# Swapping residues in an antibody Fv against a FeoA-like domain

The binder covered a surface formed by the target's N-terminal stretch, neighbouring strands and loops, and charged side chains projecting from helices. The target was a ferrous iron transporter FeoA-like domain-containing protein from Chromatiaceae, and the binder was an antibody Fv.

Target sequence: MDQRVSNPVQLTELPAGTAAMVSQIAGGRELRRKLRGLGIRLGSRIRIEHRRGSGLVVSSGSVRVALGGGIVDKLLVTPVEPDPPEQH

Starting design: VH: EVKLEESGGGLVQPGGSMKLSCVASRFDIEFNWMNWVRQSPEKGLEWVAQIAIEVHNYATHYAESVKGRFTISRDDSKSSVYLQMNNLRAEDTGIYYCTGFDFENWGQGTLVTVSA VL: DIVMTQAAPSVPVTPGESVSISCRSSKSLEYNPDSNKLYWFLQRPGQSPQLLIYRASNRHSGVPDRFSGSGSGTAFTLRISRVEAEDVGVYYCMQDLQIPLTFGAGTKLELK

This is the structural model for those sequences.
């Protein structure tokens, strides 16, 4: 297993359908509170569903969440493999 | 206002050790990967070390020129990042900056001079 | 390691002129067609570097629109239209596609 950690990328750099883990939140406490209310925190697994204007729609668990452009610019993520249920 | 402030630099002889500190204010480092970057007239800007956050088990990466001699660490409860530098060489001389991964915020730097 | 080359060590300019500063990488910086992992910084005399452009073409908050970045793959350009006196300093490119992160040697913008 490769133990190196990839450099984080901005969420908007990943194509739709990509699963990723939230690796950095560059905003302040208000942004983090808003994200926590949406179920997004460091370590959250999200999948990019589609682009919406300057923002994105992501899925977090069973819930789809719309993230505005100012928010998506503050999220850095690392790509991950899709959840293993597909492998069972 | 976000502020990163480096300290701990000074004059040291080759083979010596030194520990740099970077203290952040109004910047929650626990949510950010952190870097050390140094600058010298001979080599310009040179990335030195990086430390990730808790969800990545604080993984670290080093430039080849410092690997095995330098150790980056962090204490999120003190909003601080550190660089332990051992077995210093003349080529380690430079201004050392602390910066976040997105490189939006830089401290003003601390000078390290390694000279016999 | 990805080598970043800024071929011009300095560029003299008259205020009001437009200039371009070039940066080349030894390996493609393309992460995807819309994202190249290239940054531009300005370091004014006696100051720390400051971010101008991220991901090749995106201006950092507060950077005037007379600064623009372009290019992809291995060749990138920072354009400064209508240069002002406060634009004097050293411009660096940097890549964050892979570790180690690497910088160009810098291009000094000087008033004539």
């Amino acid at each position: 297993m490769d133990q190196r950690v990839s450099n984080p990328v901005q969420l908007t750099e990943l194509p739709a359908g990509t699963a990723a883990m939230v690796s950095q939140i560059a905003g302040g406490r208000e942004l983090r509170r808003k994200l926590r209310g949406l179920g997004i925190r460091l370590g959250s697994r999200i999948r990019i569903e589609h682009r919406r204007g300057s923002g994105l729609v992501v899925s977090s668990g069973s819930v789809r969440v719309a993230l505005g452009g100012g928010i998506v610019d503050k999220l850095l993520v690392t790509p991950v493999e899709p959840d293993p249920p597909e492998q069972h | 206002e976000v502020k990163l402030e480096e300290s701990g630099g000074g004059l040291v002889q080759p083979g010596g050790s030194m520990k740099l500190s970077c203290v952040a204010s109004r910047f929650d480092i626990e949510f950010n990967w952190m870097n050390w970057v140094r600058q010298s007239p001979e080599k310009g800007l040179e990335w030195v070390a990086q430390i990730a956050i808790e969800v990545h088990n604080y993984a670290t990466h080093y430039a080849e020129s410092v690997k095995g001699r330098f150790t980056i660490s962090r204490d999120d409860s003190k909003s601080s990042v550190y660089l332990q530098m051992n077995n210093l060489r003349a080529e380690d001389t430079g201004i050392y900056y602390c910066t976040g991964f997105d490189f939006e915020n830089w401290g003003q730097g601390t000078l390290v001079t390694v000279s016999a | 390691d990805i080598v970043m080359t800024q071929a011009a060590p300095s560029v003299p300019v008259t205020p009001g002129e437009s200039v371009s500063i070039s940066c080349r990488s030894s390996k493609s910086l393309e992460y995807n067609p819309d994202s190249n992992k290239l940054y531009w910084f300005l370091q004014r005399p006696g100051q720390s570097p400051q971010l101008l452009i991220y991901r090749a073409s995106n201006r950092h908050s507060g950077v005037p629109d007379r600064f623009s970045g372009s290019g992809s793959g291995t060749a990138f350009t920072l354009r400064i239209s209508r240069v002002e006196a406060e634009d004097v300093g050293v411009y660096y490119c940097m890549q964050d596609l892979q570790i180690p992160l690497t910088f160009g040697a810098g291009t000094k913008l000087e008033l004539k």

All structures and outcomes here were computed, and none was measured in an experiment. Binder residues carry H: for the heavy chain or L: for the light chain, and target residues have no prefix. Numbering is sequential along each chain and follows no antibody scheme.

Round 1. The starting design, as the first running best, received H:D28Y, H:H56F, H:F101Y and L:D96W. H:D28 had formed a salt bridge with R32, and H:H56 had hydrogen-bonded to S23 and rested against T78. H:F101 had covered N7, P8 and L76, while the L:D96 backbone had bonded to N7. With these swaps introduced, the predicted verdict for binding was severe impairment, and they were dropped. No reliable bound structure emerged, so no single swap could be blamed.

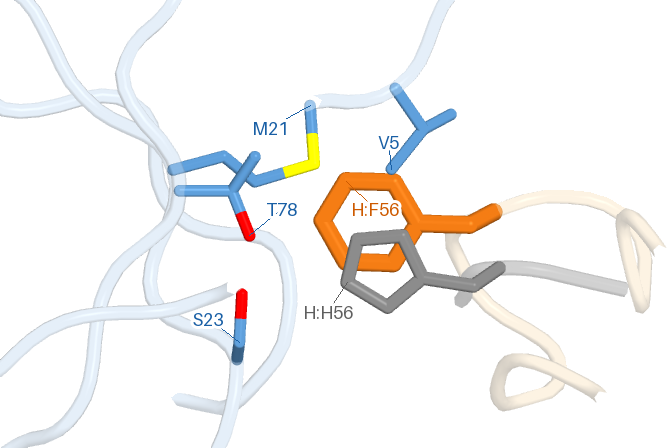
H:H56F is shown near V5, M21, S23 and T78, with the old side chain gray, the new one orange and target residues blue. These views use one predicted model apiece and draw its polar contacts as dashes; the text counts only contacts that most of the models share.

Round 2. L:Y54W changed a framework residue that had grazed Q10 and D73, and L:L101F a CDR-L3 residue that had just reached N7. When the pair was modeled, the complex was essentially unaffected, and the running best stood. L:W54 only brushed Q10, while L:F101 settled against N7. L:R55 gained a salt bridge with E13, but H:F31 lost its packing with I25, as did L:K37 with E13. Gains and losses may have cancelled.

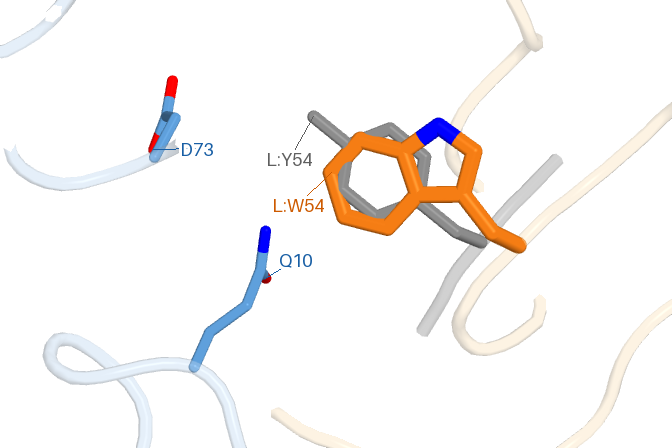
L:Y54W is shown with the target's Q10 and D73.

Round 3. H:F31W in CDR-H1 was paired with L:N32Y in CDR-L1. H:F31 had nestled among I25, R32 and L42, its backbone bonded to that of I25, and L:N32 had hydrogen-bonded to the E13 backbone. Relative to the running best, the predicted interaction was far weaker, and both swaps were discarded. The variant could not be placed with confidence. Either larger ring might have crowded its site.

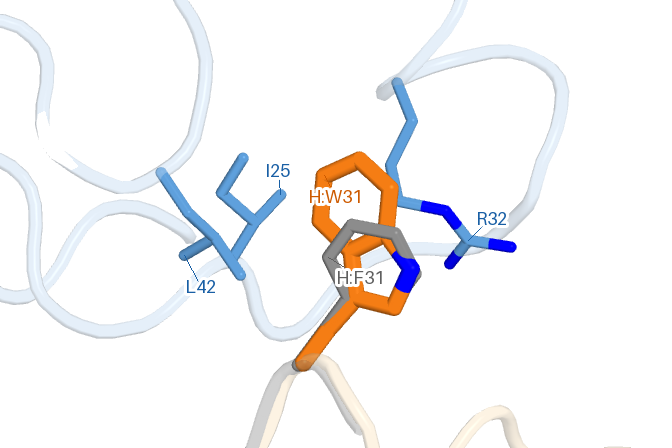
H:F31W is shown by I25, R32 and L42, with the variant laid onto the earlier design's pose.

Round 4. H:H56W alone replaced the CDR-H2 histidine that had lain against S23 and T78 and hydrogen-bonded to S23. For this binder, the swap was predicted to hinder binding greatly, and histidine stayed. The complex had no trustworthy arrangement. The indole was probably too bulky here, or unable to reproduce histidine's bond to the serine.

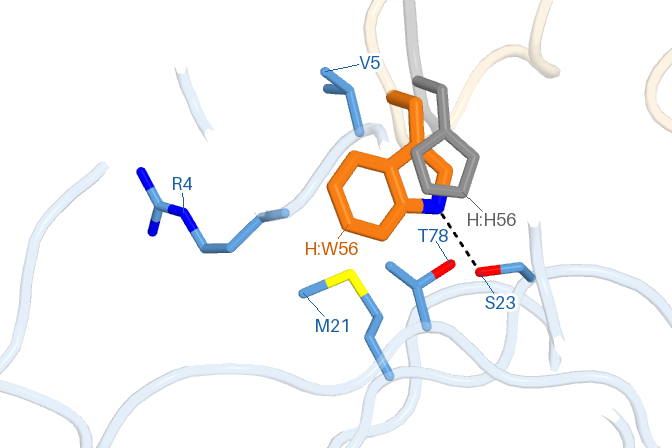
H:H56W is shown with R4, V5, M21, S23 and T78.

Round 5. H:I53T altered a CDR-H2 residue that had leaned on S23 and L42, and L:N32S shortened the side chain bonded to the E13 backbone. The variant was expected to bind more tightly than the running best, and took its place. H:T53 still met L42 and added a hydrogen bond to the S23 backbone. L:S32 preserved the E13 bond, and H:V55 gained contact with M21. Threonine plausibly suited a partly polar spot by offering both a hydroxyl and a methyl group, although neither swap was tested alone.

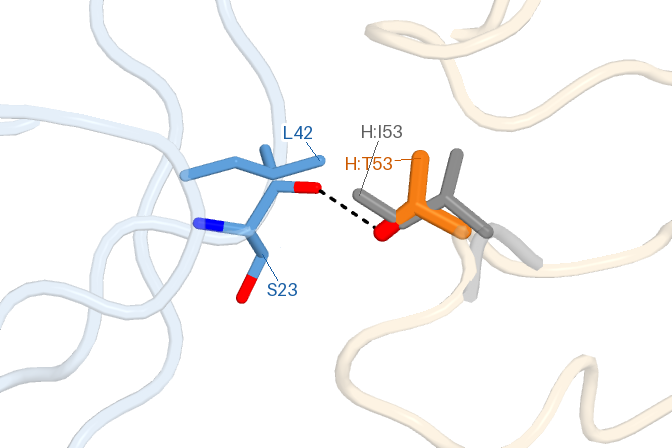
H:I53T is shown beside S23 and L42.

Round 6. H:D102Q replaced a CDR-H3 aspartate that had only skimmed Q24 and A26. As I read the prediction, this was a gain for binding, and it was carried forward. H:Q102 now lay against L76. A longer, uncharged side chain probably reached that hydrophobic surface more easily and cost less to bury.

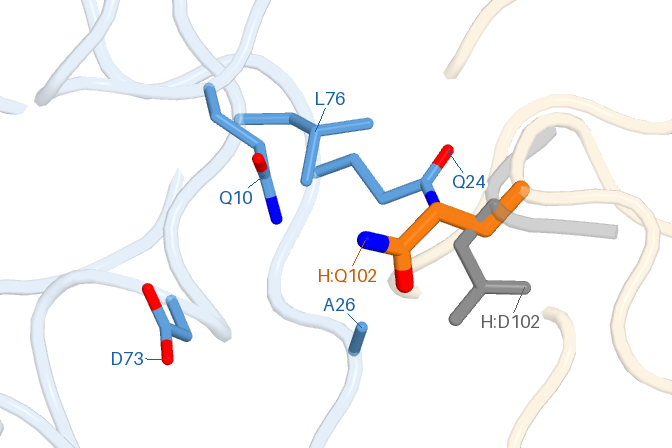
H:D102Q is shown with Q10, Q24, A26, D73 and L76.

Round 7. H:T53S came with H:F101Q in CDR-H3. The threonine had bonded to the S23 backbone and touched L42, and the phenylalanine had covered N7 and P8. With both introduced, the computed verdict was a large impairment of binding, and neither was kept. H:S53 scarcely reached S23, while H:Q101 touched P8 and hydrogen-bonded to Q24. H:W33 and H:Q50 picked up N7, but H:F31 lost its backbone bond and packing with I25, and H:D28 its packing with R32. That loosening of CDR-H1 may have outweighed the gains.

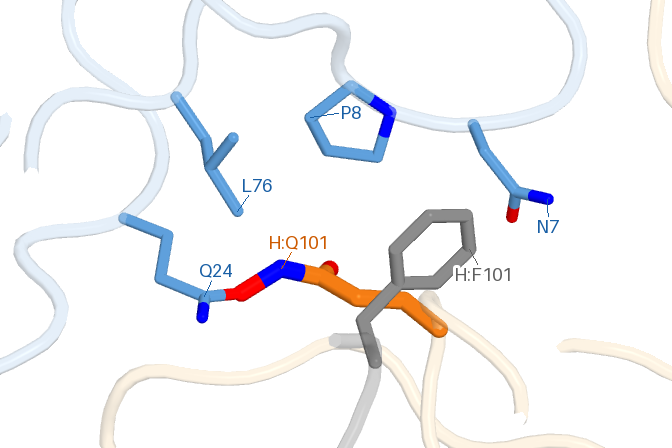
H:F101Q is shown with N7, P8, Q24 and L76.

Round 8. L:L97Y and L:I99V both fell in CDR-L3, where the leucine had grazed N7 and the isoleucine had rested on R4. When they were modeled, the complex was about as stable as before, so the running best remained. Both new residues made only glancing contact with N7. Losing the R4 contact apparently cost little.

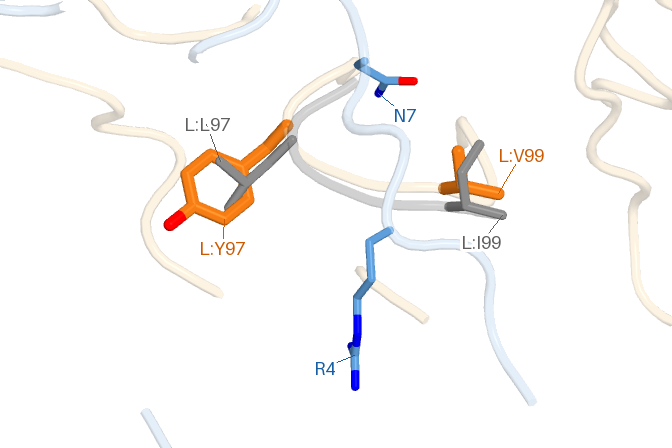
L:I99V and L:L97Y are shown near R4 and N7.

Round 9. The swaps were H:D28N, H:N32K, H:A59I and L:Y31F. In CDR-H1, H:D28 had paired with the charge of R32 and H:N32 had hydrogen-bonded to Q24. H:A59 in CDR-H2 had touched V5, and L:Y31 in CDR-L1 had covered V9, E13 and L14. Relative to the running best, the predicted interaction was weaker, and the set was dropped. H:N28 lost the salt bridge, and H:K32 touched Q24 without bonding. L:F31 kept the tyrosine's contacts, H:I59 spread over Q3, R4 and V5, and the H:F101 backbone bonded to Q24. The polar losses in CDR-H1 offered a plausible explanation.

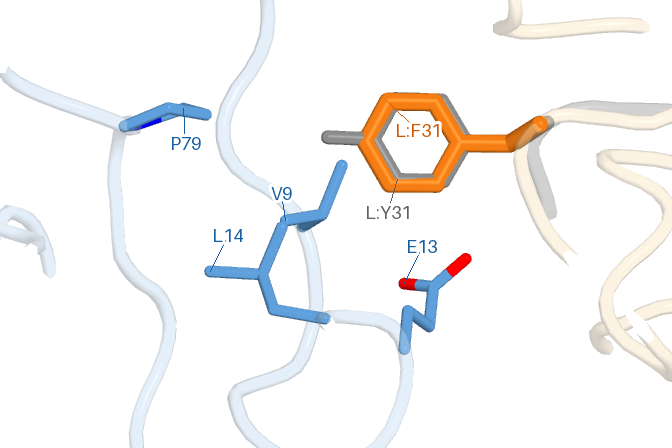
L:Y31F is shown with V9, E13, L14 and P79.

Round 10. H:A59R replaced the alanine beside V5, and L:Y31S the ring lying across V9, E13 and L14. For this binder, the pair was predicted to hinder binding severely, and it was set aside. No dependable complex was obtained. Serine may have left a hydrophobic patch uncovered, or arginine may have fitted poorly beside V5.

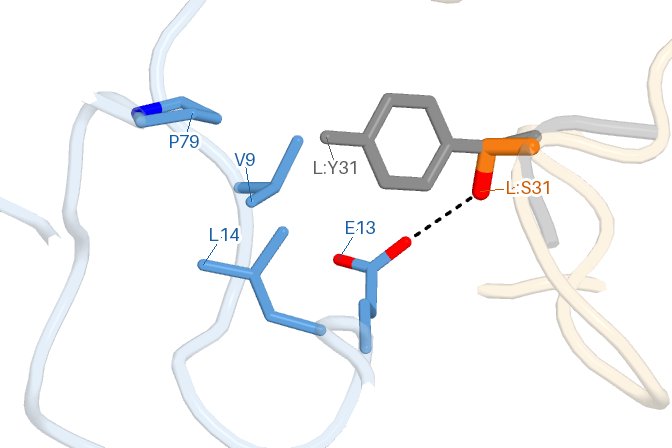
L:Y31S is shown with V9, E13, L14 and P79.

Round 11. This round combined H:V55E, H:H56Q, L:S35T and L:D96T. H:V55 had sat against M21, L42 and G43, while H:H56 had touched V5, M21 and T78 and bonded to S23. L:S35 had hydrogen-bonded to E13, and the L:D96 backbone to N7. The variant was expected to bind far less tightly than the running best, which stayed. Its placement was too uncertain to reveal contacts, though a carboxylate facing nonpolar M21 and L42 was a reasonable suspect.

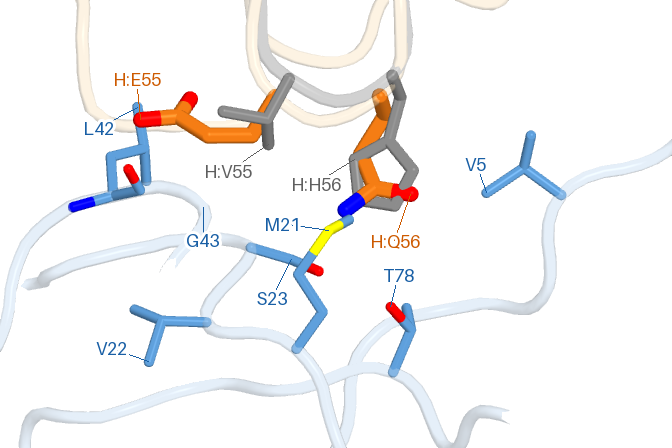
H:H56Q and H:V55E are shown near M21, S23, L42, G43 and T78, with the variant laid onto the earlier design's pose.

Round 12. H:W33F, H:F101G, L:K37R and L:L101D were made together. H:W33 in CDR-H1 had touched V5 and P8 and hydrogen-bonded to the S23 backbone and, through its own backbone, to Q24. H:F101 had covered N7 and P8, L:K37 in CDR-L1 had formed a salt bridge with E13, and L:L101 had brushed N7. To my eye, the prediction was a gain for binding, and this became the running best. H:F33 lay against P8, S23 and Q24 and kept the Q24 bond, while H:G101 made no lasting contact. L:R37 retained the salt bridge, touched V9 and bonded to the P8 backbone. L:D101 and H:Q50 both bonded to N7, although H:N32 lost its hold on Q24 and H:T53 on L42. Smaller heavy-chain residues may have let polar groups close around N7 and P8, but the credit belonged to the set.

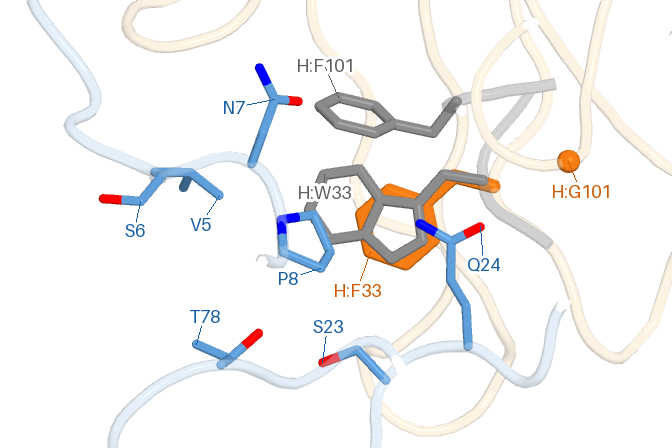
H:W33F and H:F101G are shown near V5, N7, P8, S23 and Q24.

Round 13. H:N32L replaced an asparagine that by then only skimmed Q24, I25 and A26. L:R55L replaced a CDR-L2 arginine that had bonded to Q10, touched E13 and formed a salt bridge with D73. When the pair was modeled, the complex was stabilized, and both swaps were kept. H:L32 rested on A26 and L:L55 on Q10 and E13. H:Q102 gained a hydrogen bond to Q10, while L:R37 lost its packing with E13. Nonpolar contact and a new partner for Q10 perhaps more than repaid the lost salt bridge.

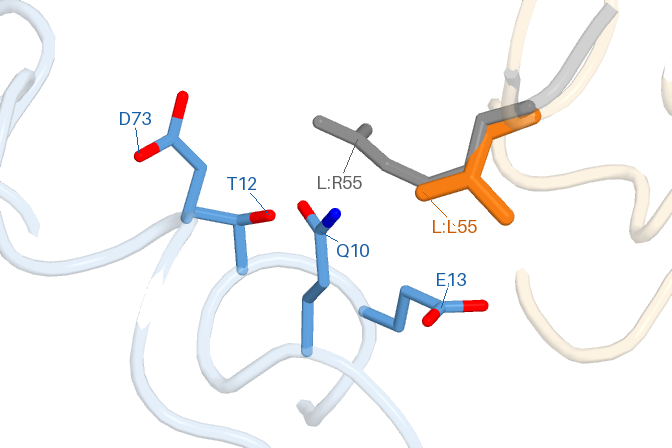
L:R55L is shown with Q10, T12, E13 and D73.

Round 14. The swaps were H:F33W, H:T53L, L:S32R and L:R37N. H:F33 had covered P8, S23 and Q24, and H:T53 and L:S32 had bonded to the backbones of S23 and E13, respectively. L:R37 had engaged P8, V9 and E13. With these introduced, the predicted verdict was severe impairment, and the running best stood. No credible binding arrangement was found. Leucine could not supply threonine's hydrogen bond, nor asparagine the salt bridge, and either loss might have contributed.

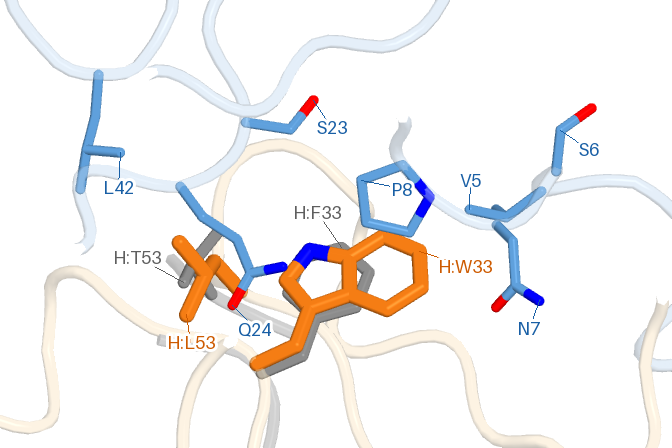
H:F33W and H:T53L are shown near P8, S23, Q24 and L42.

Round 15. H:F31Y added a hydroxyl to the ring seated among I25, R32 and L42. Relative to the running best, the computed interaction was neither clearly stronger nor weaker, and phenylalanine stayed. Tyrosine kept the same packing and the backbone bond with I25, suggesting that the hydroxyl found room but no useful partner.

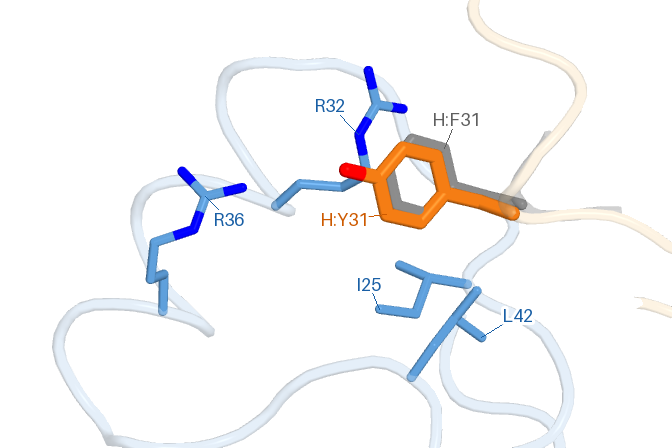
H:F31Y is shown with I25, R32, R36 and L42.

Round 16. H:H56F, this time alone, replaced the histidine that had touched M21 and hydrogen-bonded to S23. For this binder, it was predicted to hinder binding and was not kept. H:F56 still met both residues, but the S23 bond vanished, as did a backbone bond between L:I99 and V5. A ring apparently needed histidine's polar nitrogens to serve well here.

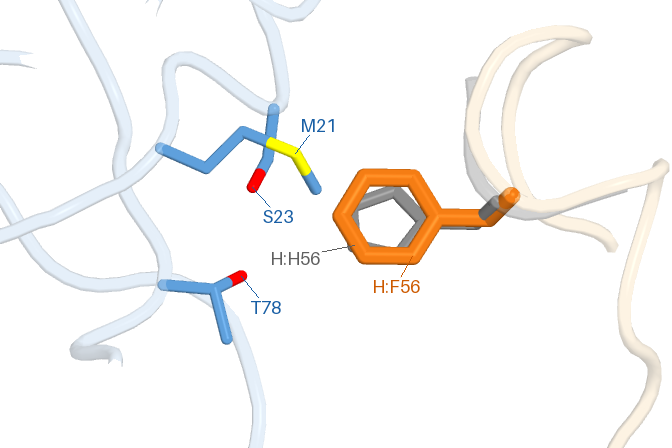
H:H56F is shown with M21, S23 and T78.

The overall best came from round 13 and was predicted to bind far better than the start. It carried H:N32L, H:W33F, H:I53T, H:F101G, H:D102Q, L:N32S, L:K37R, L:R55L and L:L101D.

Final design: VH: EVKLEESGGGLVQPGGSMKLSCVASRFDIEFLFMNWVRQSPEKGLEWVAQIATEVHNYATHYAESVKGRFTISRDDSKSSVYLQMNNLRAEDTGIYYCTGGQFENWGQGTLVTVSA VL: DIVMTQAAPSVPVTPGESVSISCRSSKSLEYSPDSNRLYWFLQRPGQSPQLLIYLASNRHSGVPDRFSGSGSGTAFTLRISRVEAEDVGVYYCMQDLQIPDTFGAGTKLELK

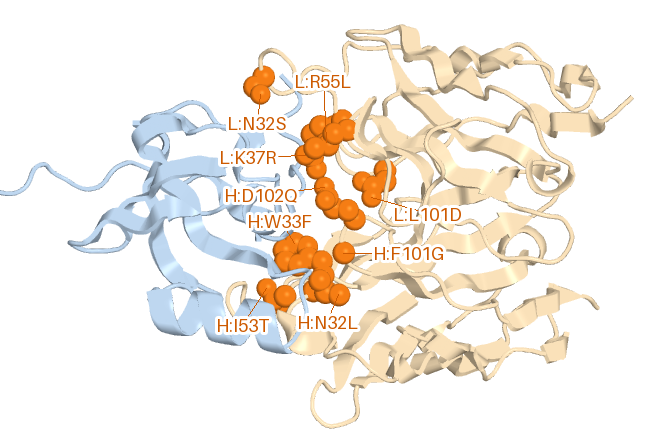
The whole final complex is shown with the target pale blue, the binder pale orange and the side chains that differ from the start as orange spheres.

For this target, the predictions favored moderate-sized rings supported by well-placed hydrogen bonds. Single swaps gave the clearest guidance: histidine at H:56 for S23, glutamine over aspartate at H:102 near L76, and either phenylalanine or tyrosine at H:31 against I25, R32 and L42. Grouped swaps supported, less directly, threonine at H:53, phenylalanine at H:33 with glycine at H:101, and leucines at H:32 and L:55. They also supported serine at L:32 and arginine at L:37 for E13, and aspartate at L:101 for N7. Every running best retained H:D28 opposite R32, nonpolar H:V55 by L42, aromatic L:Y31 over V9 and L14, and L:S35 beside E13. The predictions disfavored tryptophan or phenylalanine at H:56, along with combinations that put bulky residues at L:32, charged H:55, removed the L:31 ring, or gave up H:D28 or H:T53.